The target is TusB, a sulfurtransferase complex subunit from Saccharospirillum, and the binder is a nanobody (VHH).

Target sequence: MAFLTLTQPPTPRQLALFHVWLTSEDRLLLREDARVMIWQPNPTEAQGYIRESDAQALGGERHPDWALINDADWVEMTQQQHPVVTW

Starting nanobody: QVQLQESGGGLVQAGGSLRLSCAASGYISSAKAMGWYRQAPGKEREFVAAILSSGSTYYADSVKGRFTISRDNAKNTVYLQMNSLKPEDTAVYYCAALYRDGRRRRYWGQGTQVTVSS

Co-folded model of the target and the binder:
């Protein structure tokens, strides 16, 4: 399992890599410009997340594929012994 | 059971080159993807490069044109040739491999230190 942070929407080439590399055990957090993805289905096999504060700031509507996390969950996820990776 | 062992790290002057190796205990030709990640002190581990079983290669923007990933199936080894090294490349470099064996499994090496001095 890896915890991945995405800061911009992925290019088509990045999506092809994600299709091979990511699994359903991975977690994908949308940050920065990537947060625009919350209105579309998750294009990866990874479990999709957005921070609760970010979702509220964007108007509260989101596609069901993206789960909310709070600050405590964020800290807990980044403190696990699994690799935390930024793309 | 797959084990990955990195080697080839060390201290190098800016502008220099290093070649990292990742030896796999399993058949490297059966891995669906292999890659390199790096982690600088106080930072998250970041993607560097990947090579798929198809032979397709991928690179982070920060290393494109300077780093080359390759594999040698006869030696069960994946390489990262690092040229034009910069102080910003200083990190522990980790090899990773994805195998599909009834379920997807990702394996990590223990890491090798690369230090680039200015």
């Amino acid at each position: 399992m890896a915890f991945l942070t995405l800061t911009q929407p992925p290019t088509p080439r990045q999506l092809a890599l994600f299709h091979v590399w990511l699994t359903s055990e991975d977690r994908l957090l949308l940050r920065e410009d990537a947060r625009v993805m919350i209105w579309q289905p998750n294009p990866t096999e990874a479990q999709g997340y957005i921070r609760e504060s970010d979702a509220q700031a964007l108007g509260g509507e989101r596609h069901p594929d993206w789960a909310l996390i709070n600050d405590a969950d964020w800290v807990e996820m980044t403190q696990q012994q699994h690799p935390v990776v930024t793309w | 059971q797959v084990q990955l062992q990195e080697s080839g790290g060390g201290l190098v002057q800016a502008g220099g080159s290093l070649r990292l190796s990742c030896a796999a205990s399993g058949y490297i030709s059966s891995a669906k993807a292999m890659g390199w990640y790096r982690q600088a002190p106080g930072k998250e581990r970041e993607f560097v490069a990947a090579i798929l079983s198809s032979g397709s290669t991928y690179y982070a923007d920060s290393v494109k044109g300077r780093f080359t990933i390759s594999r040698d199936n006869a030696k069960n080894t994946v390489y990262l040739q690092m040229n034009s090294l910069k102080p910003e490349d200083t990190a522990v470099y980790y090899c990773a491999a994805l195998y599909r064996d009834g379920r997807r499994r990702r394996y990590w090496g223990q890491g090798t230190q690369v230090t680039v001095s200015s």

Numbering runs sequentially along each chain and follows no antibody scheme. The site on TusB combines helical residues (R13 and L17 to W21), strand residues (A2 and V84 to T86) and loop residues (M1, L22 to S24, D26, E45, P83 and W87).

All structures and binding effects described here are computed, and none has been measured in a laboratory. Each mutant is compared with the baseline, the best design so far. The first baseline is the starting nanobody, which cannot be placed on TusB with confidence.

## Position 30

S30→R, in CDR1, leaves predicted binding about the same and is not kept. A small polar side chain becomes long and positively charged, but the nanobody has no reliable placement with either residue.

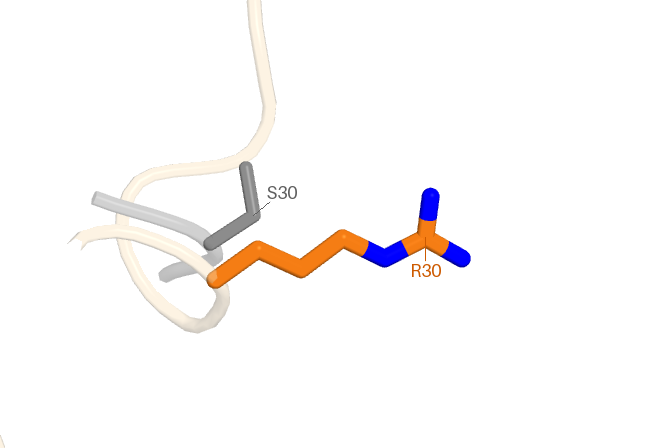
S30→R, with the old side chain gray and the new one orange; target residues are blue in close-ups, but none is near enough to draw here. These views use one predicted model apiece and draw its polar contacts as dashes; the discussion ignores those that don't recur across predictions.

## Position 52

The CDR2 mutant L52→T scores level with the baseline. The smaller, more polar threonine is modelled against target V20, whereas the leucine has no dependable contacts. This brings no clear advantage, so L52 stays.

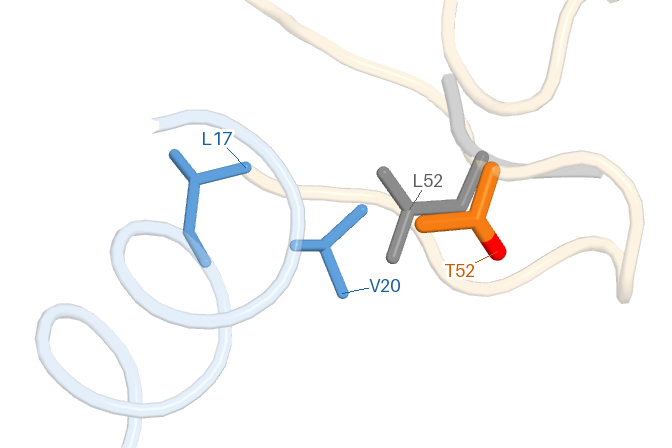
L52→T beside target L17 and V20.

## Positions 96 and 106

Together, A96→Y and R106→F in CDR3 are predicted to impair binding. They add aromatic bulk and remove a positive charge. Neither design docks convincingly, so contacts do not explain the loss, and it cannot be assigned to either mutation. Both are dropped.

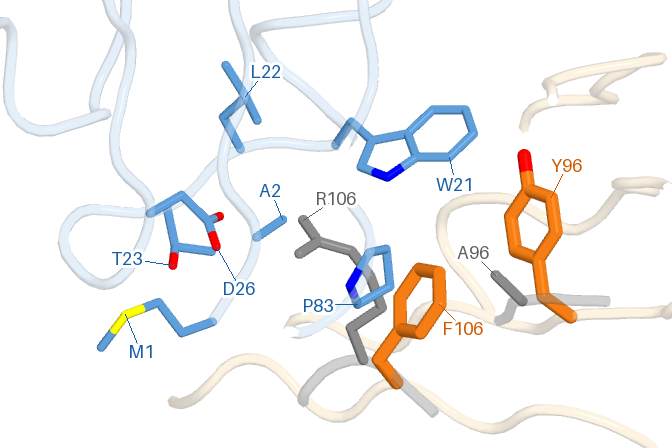
A96→Y and R106→F among target residues including W21, D26 and P83.

## Positions 104 and 105

With R104→S and R105→S in CDR3, predicted affinity is essentially unchanged. The arginines have no defined partners in the baseline. In the mutant, binder S104 rests against target T23, while S105 makes no consistent contact. Trading both charges for small hydroxyl groups gives no net gain, and the arginines remain.

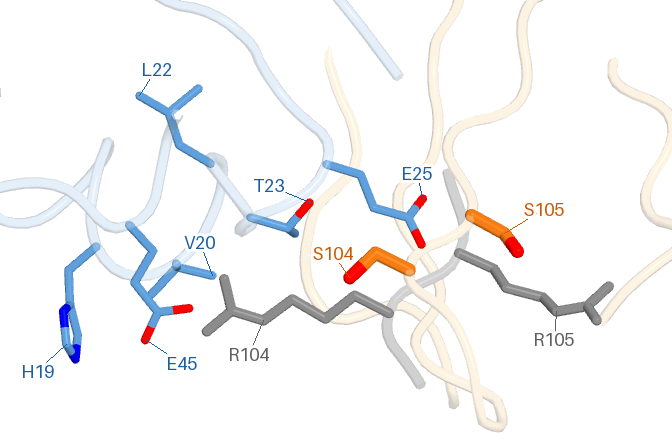
R104→S and R105→S with target residues including H19, T23 and E45.

## Position 58

Y58→Q, in CDR2, scores below the baseline and is discarded. A flexible amide replaces a flat aromatic ring. Losing the ring may cost packing surface, though neither design has a trustworthy pose to confirm this.

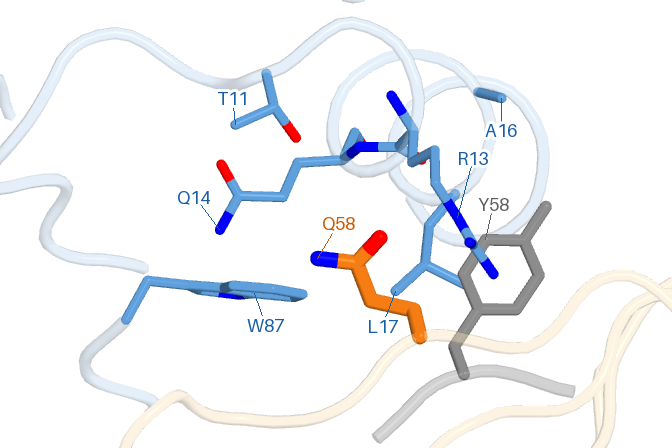
Y58→Q near target residues including R13, L17 and W87.

## Position 98

L98→G, in CDR3, is predicted to destabilize the complex. Glycine removes a hydrophobic side chain and makes the backbone more flexible. Either effect could matter, but placement is uncertain before and after. The mutation is rejected.

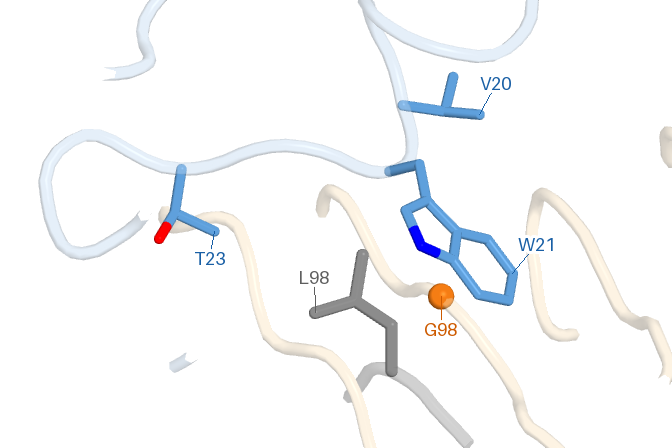
L98→G with target V20, W21 and T23.

## Position 35

Predicted affinity is lower with G35→N, at the end of CDR1. Asparagine needs room and hydrogen-bond partners that glycine does not, and may find neither here. No reliable contacts are available to test that idea, and G35 stays.

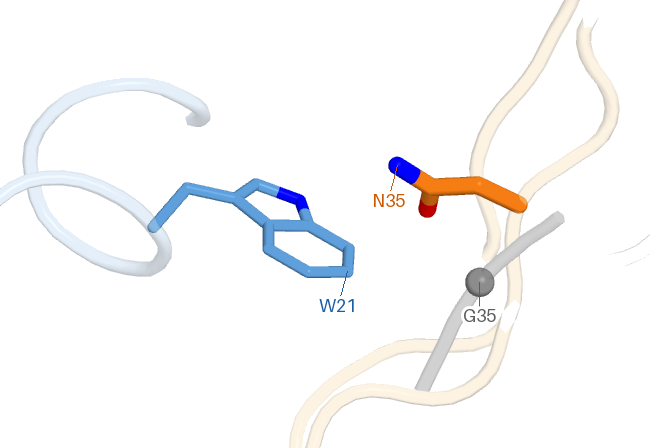
G35→N next to target W21.

## Position 52 again

L52→F is predicted to impair binding and is set aside. Neither mutant nor baseline settles into a clear pose. Since the smaller threonine is neutral, the position may have limited room for a rigid ring, an inference that rests on the outcomes alone.

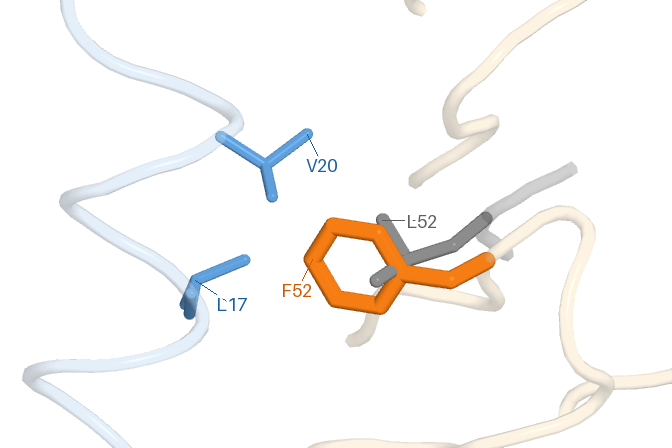
L52→F beside target L17 and V20.

## Position 58 again

The Y58→R mutant scores below the baseline and is not retained. Its orientation on TusB is as unresolved as the baseline's. Arginine, like glutamine, replaces the ring with a flexible polar chain, which suggests that side-chain shape matters here.

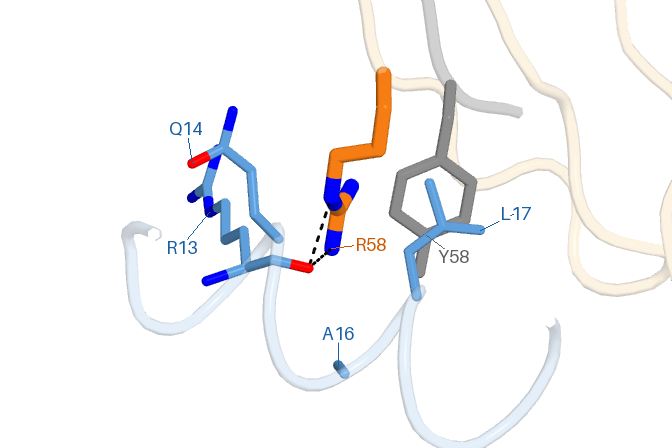
Y58→R with target R13, Q14, A16 and L17.

## Position 57

T57→E, in CDR2, makes little difference to predicted binding. No partner can be assigned to the threonine, while the glutamate hydrogen-bonds to target R13 through its own backbone. That kind of bond does not require an acidic side chain, which may be why the added charge earns nothing. The starting design remains the baseline.

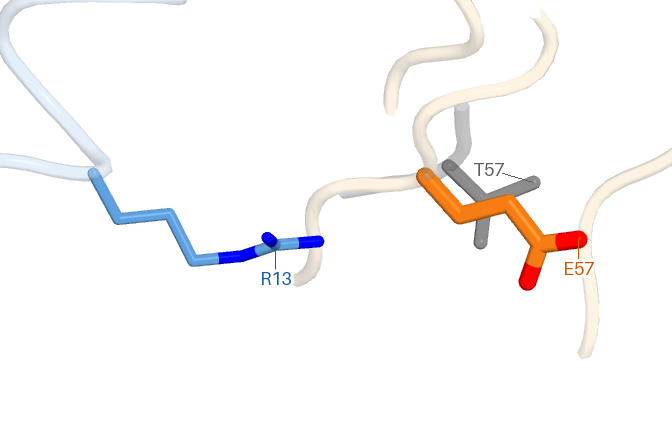
T57→E and target R13.

## Position 50

A50→T, in CDR2, is predicted to improve binding greatly. The alanine design cannot be placed reliably, but the mutant takes up a defined pose in which binder T50 both hydrogen-bonds to target W21 and packs against it.

Tryptophan offers a broad nonpolar ring system along with an NH group. Threonine, with a methyl and a hydroxyl on a short side chain, can supply packing and polar bonding in little space, which probably helps fix the nanobody's orientation. This mutant becomes the baseline.

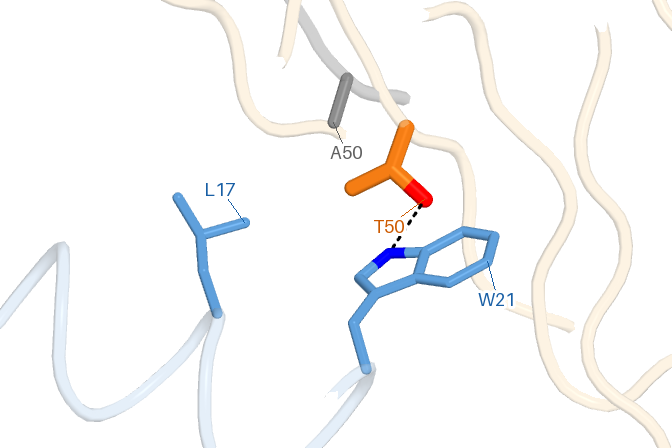
A50→T with target L17 and W21.

## Position 33

A33→R, in CDR1, is predicted to destabilize the complex severely. In the baseline, binder A33 lies against target W21, and with arginine the defined pose is lost. A long, charged side chain probably cannot fit where a methyl group meets the tryptophan. A33 is kept.

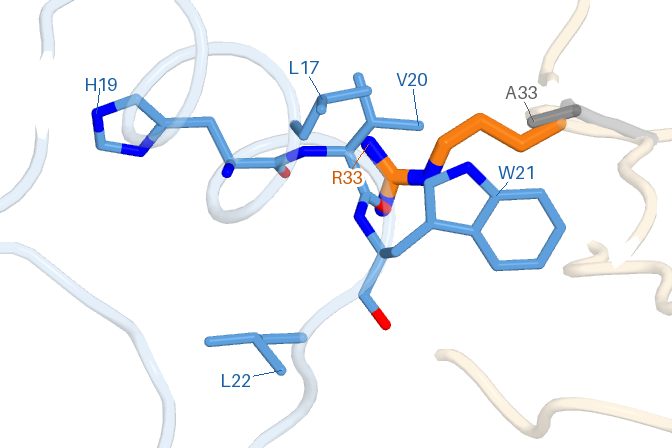
A33→R laid onto the earlier design's pose, with target residues including L17, V20 and W21.

## Another residue at position 58

Predicted affinity is higher with Y58→H. Histidine packs against target L17 as the tyrosine does, and elsewhere binder R104 gains a packing contact with target E45.

Histidine keeps a flat aromatic ring, unlike glutamine and arginine, although those were tested without T50. Its smaller ring may sit more comfortably on the helix and let CDR3 adjust, but the contacts do not establish this. H58 joins T50 in the baseline.

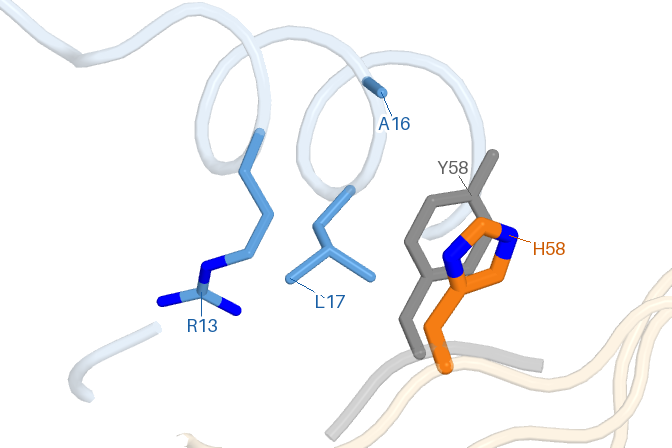
Y58→H with target R13, A16 and L17.

## Position 106

R106→Y scores far below the baseline. Binder R106 lies against target W21, hydrogen-bonds to that residue's backbone and forms a salt bridge with target D26. The tyrosine mutant can no longer be positioned with confidence.

Tyrosine can pack, but it lacks the charge and hydrogen-bonding geometry of arginine's guanidinium group, the likely cause of the loss. The earlier mutant containing R106→F fits this reading, though it also changes position 96. R106 stays.

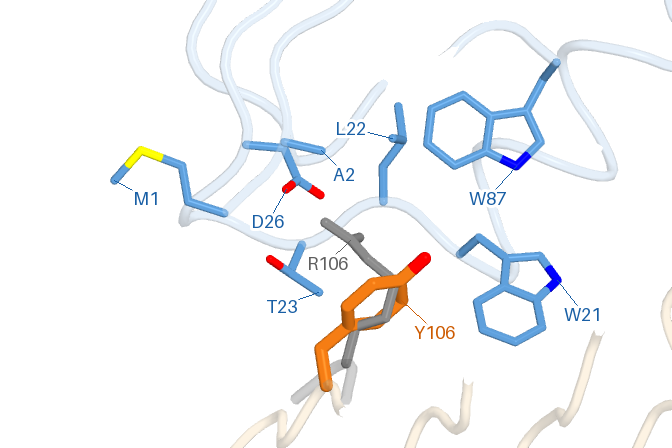
R106→Y laid onto the earlier design's pose, with target residues including W21, T23 and D26.

## Positions 98 and 100

L98→I and R100→K, both in CDR3, are together predicted to stabilize the complex. Isoleucine touches target W21 just as leucine does, and neither arginine nor lysine at position 100 holds a persistent target contact. Binder R104 loses its packing against target E45, so that contact appears dispensable.

The β-branched isoleucine may fit the tryptophan better or stiffen the backbone, in keeping with the loss seen for glycine. However, no new contact explains the gain, and neither mutation is tested alone. Both are carried forward.

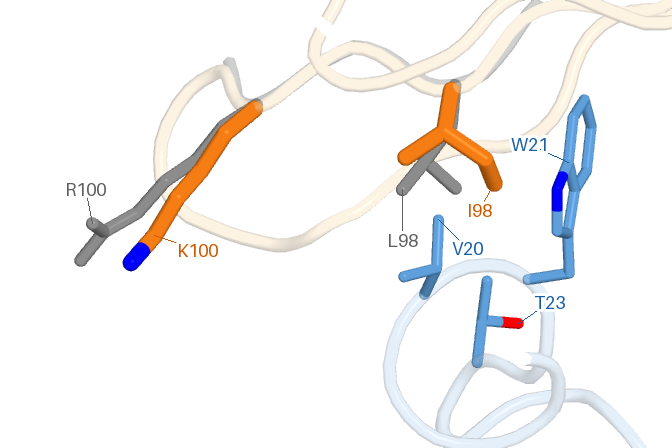
L98→I and R100→K with target V20, W21 and T23.

## Positions 59 and 96

With Y59→L in CDR2 and A96→T in CDR3, predicted affinity is far lower. In the baseline, the backbone of binder Y59 hydrogen-bonds to target R13, and binder A96 sits against target W21. The mutant has no dependable pose.

Leucine could in principle keep a backbone bond, whereas a larger residue at 96 may crowd the tryptophan, as A96→Y also might. Neither substitution at 96 is tested alone, so the cause remains open. Both mutations are dropped.

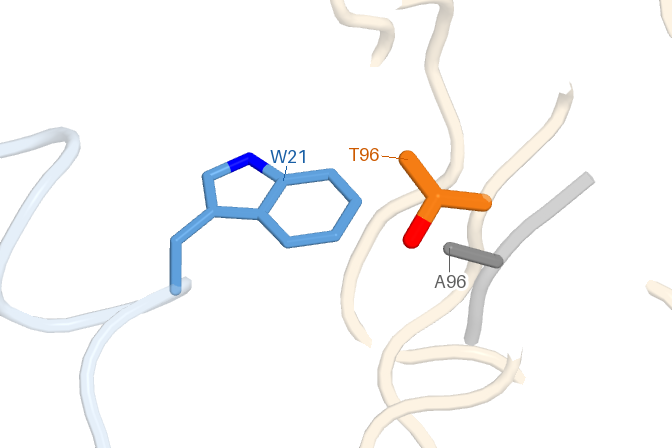
A96→T next to target W21.

## The resulting design

The best design carries A50→T, Y58→H, L98→I and R100→K. It scores far above the starting nanobody, and its interface is predicted with confidence.

Final sequence: QVQLQESGGGLVQAGGSLRLSCAASGYISSAKAMGWYRQAPGKEREFVATILSSGSTHYADSVKGRFTISRDNAKNTVYLQMNSLKPEDTAVYYCAAIYKDGRRRRYWGQGTQVTVSS

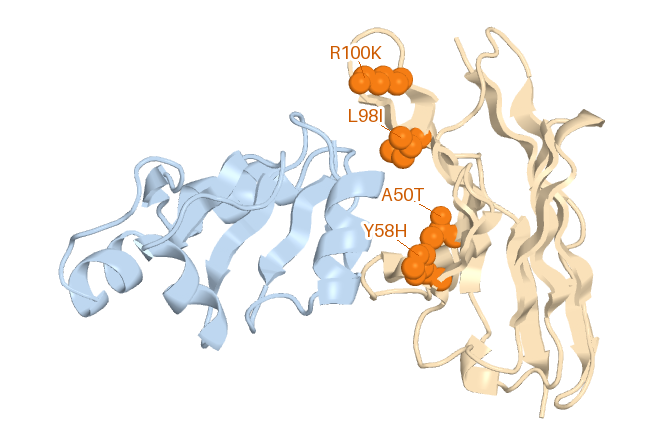
The whole final complex, with the target pale blue, the binder pale orange and the side chains that differ from the start as orange spheres.

## What TusB wants from a binder

The predictions favor a close-fitting pocket around target W21, built from binder A33, Y37, T50, A96, I98 and R106. Position 50 does well with a short side chain that both packs and hydrogen-bonds. Position 33, and probably 96, is best kept small, and 98 suits a branched hydrophobic residue. Arginine is favored at 106, where it engages both W21 and target D26.

Along the target helix, a compact ring at binder position 58 is favored against L17, while binder L52 covers V20 and the Y59 backbone bonds to R13. In CDR3, R103 hydrogen-bonds to target S24, and R104 bonds to the backbone of target H19 and L22 and forms a salt bridge with E45. The value of R104 is uncertain, since replacing it together with R105 is neutral in the starting design.

The nanobody framework covers the target's C-terminal stretch, P83 to W87. Binder Y37, E44, R45, F47 and W108 pack there, Y37 hydrogen-bonds to W87, and R45 and F47 pair backbone to backbone with the target strand. No mutant tests these positions.

The predictions disfavor bulky replacements for the small residues around target W21, an aromatic in place of binder R106, glycine at 98, asparagine at 35, phenylalanine at 52 and flexible polar chains at 58. Overall, they favor modest changes of shape that preserve the tryptophan pocket.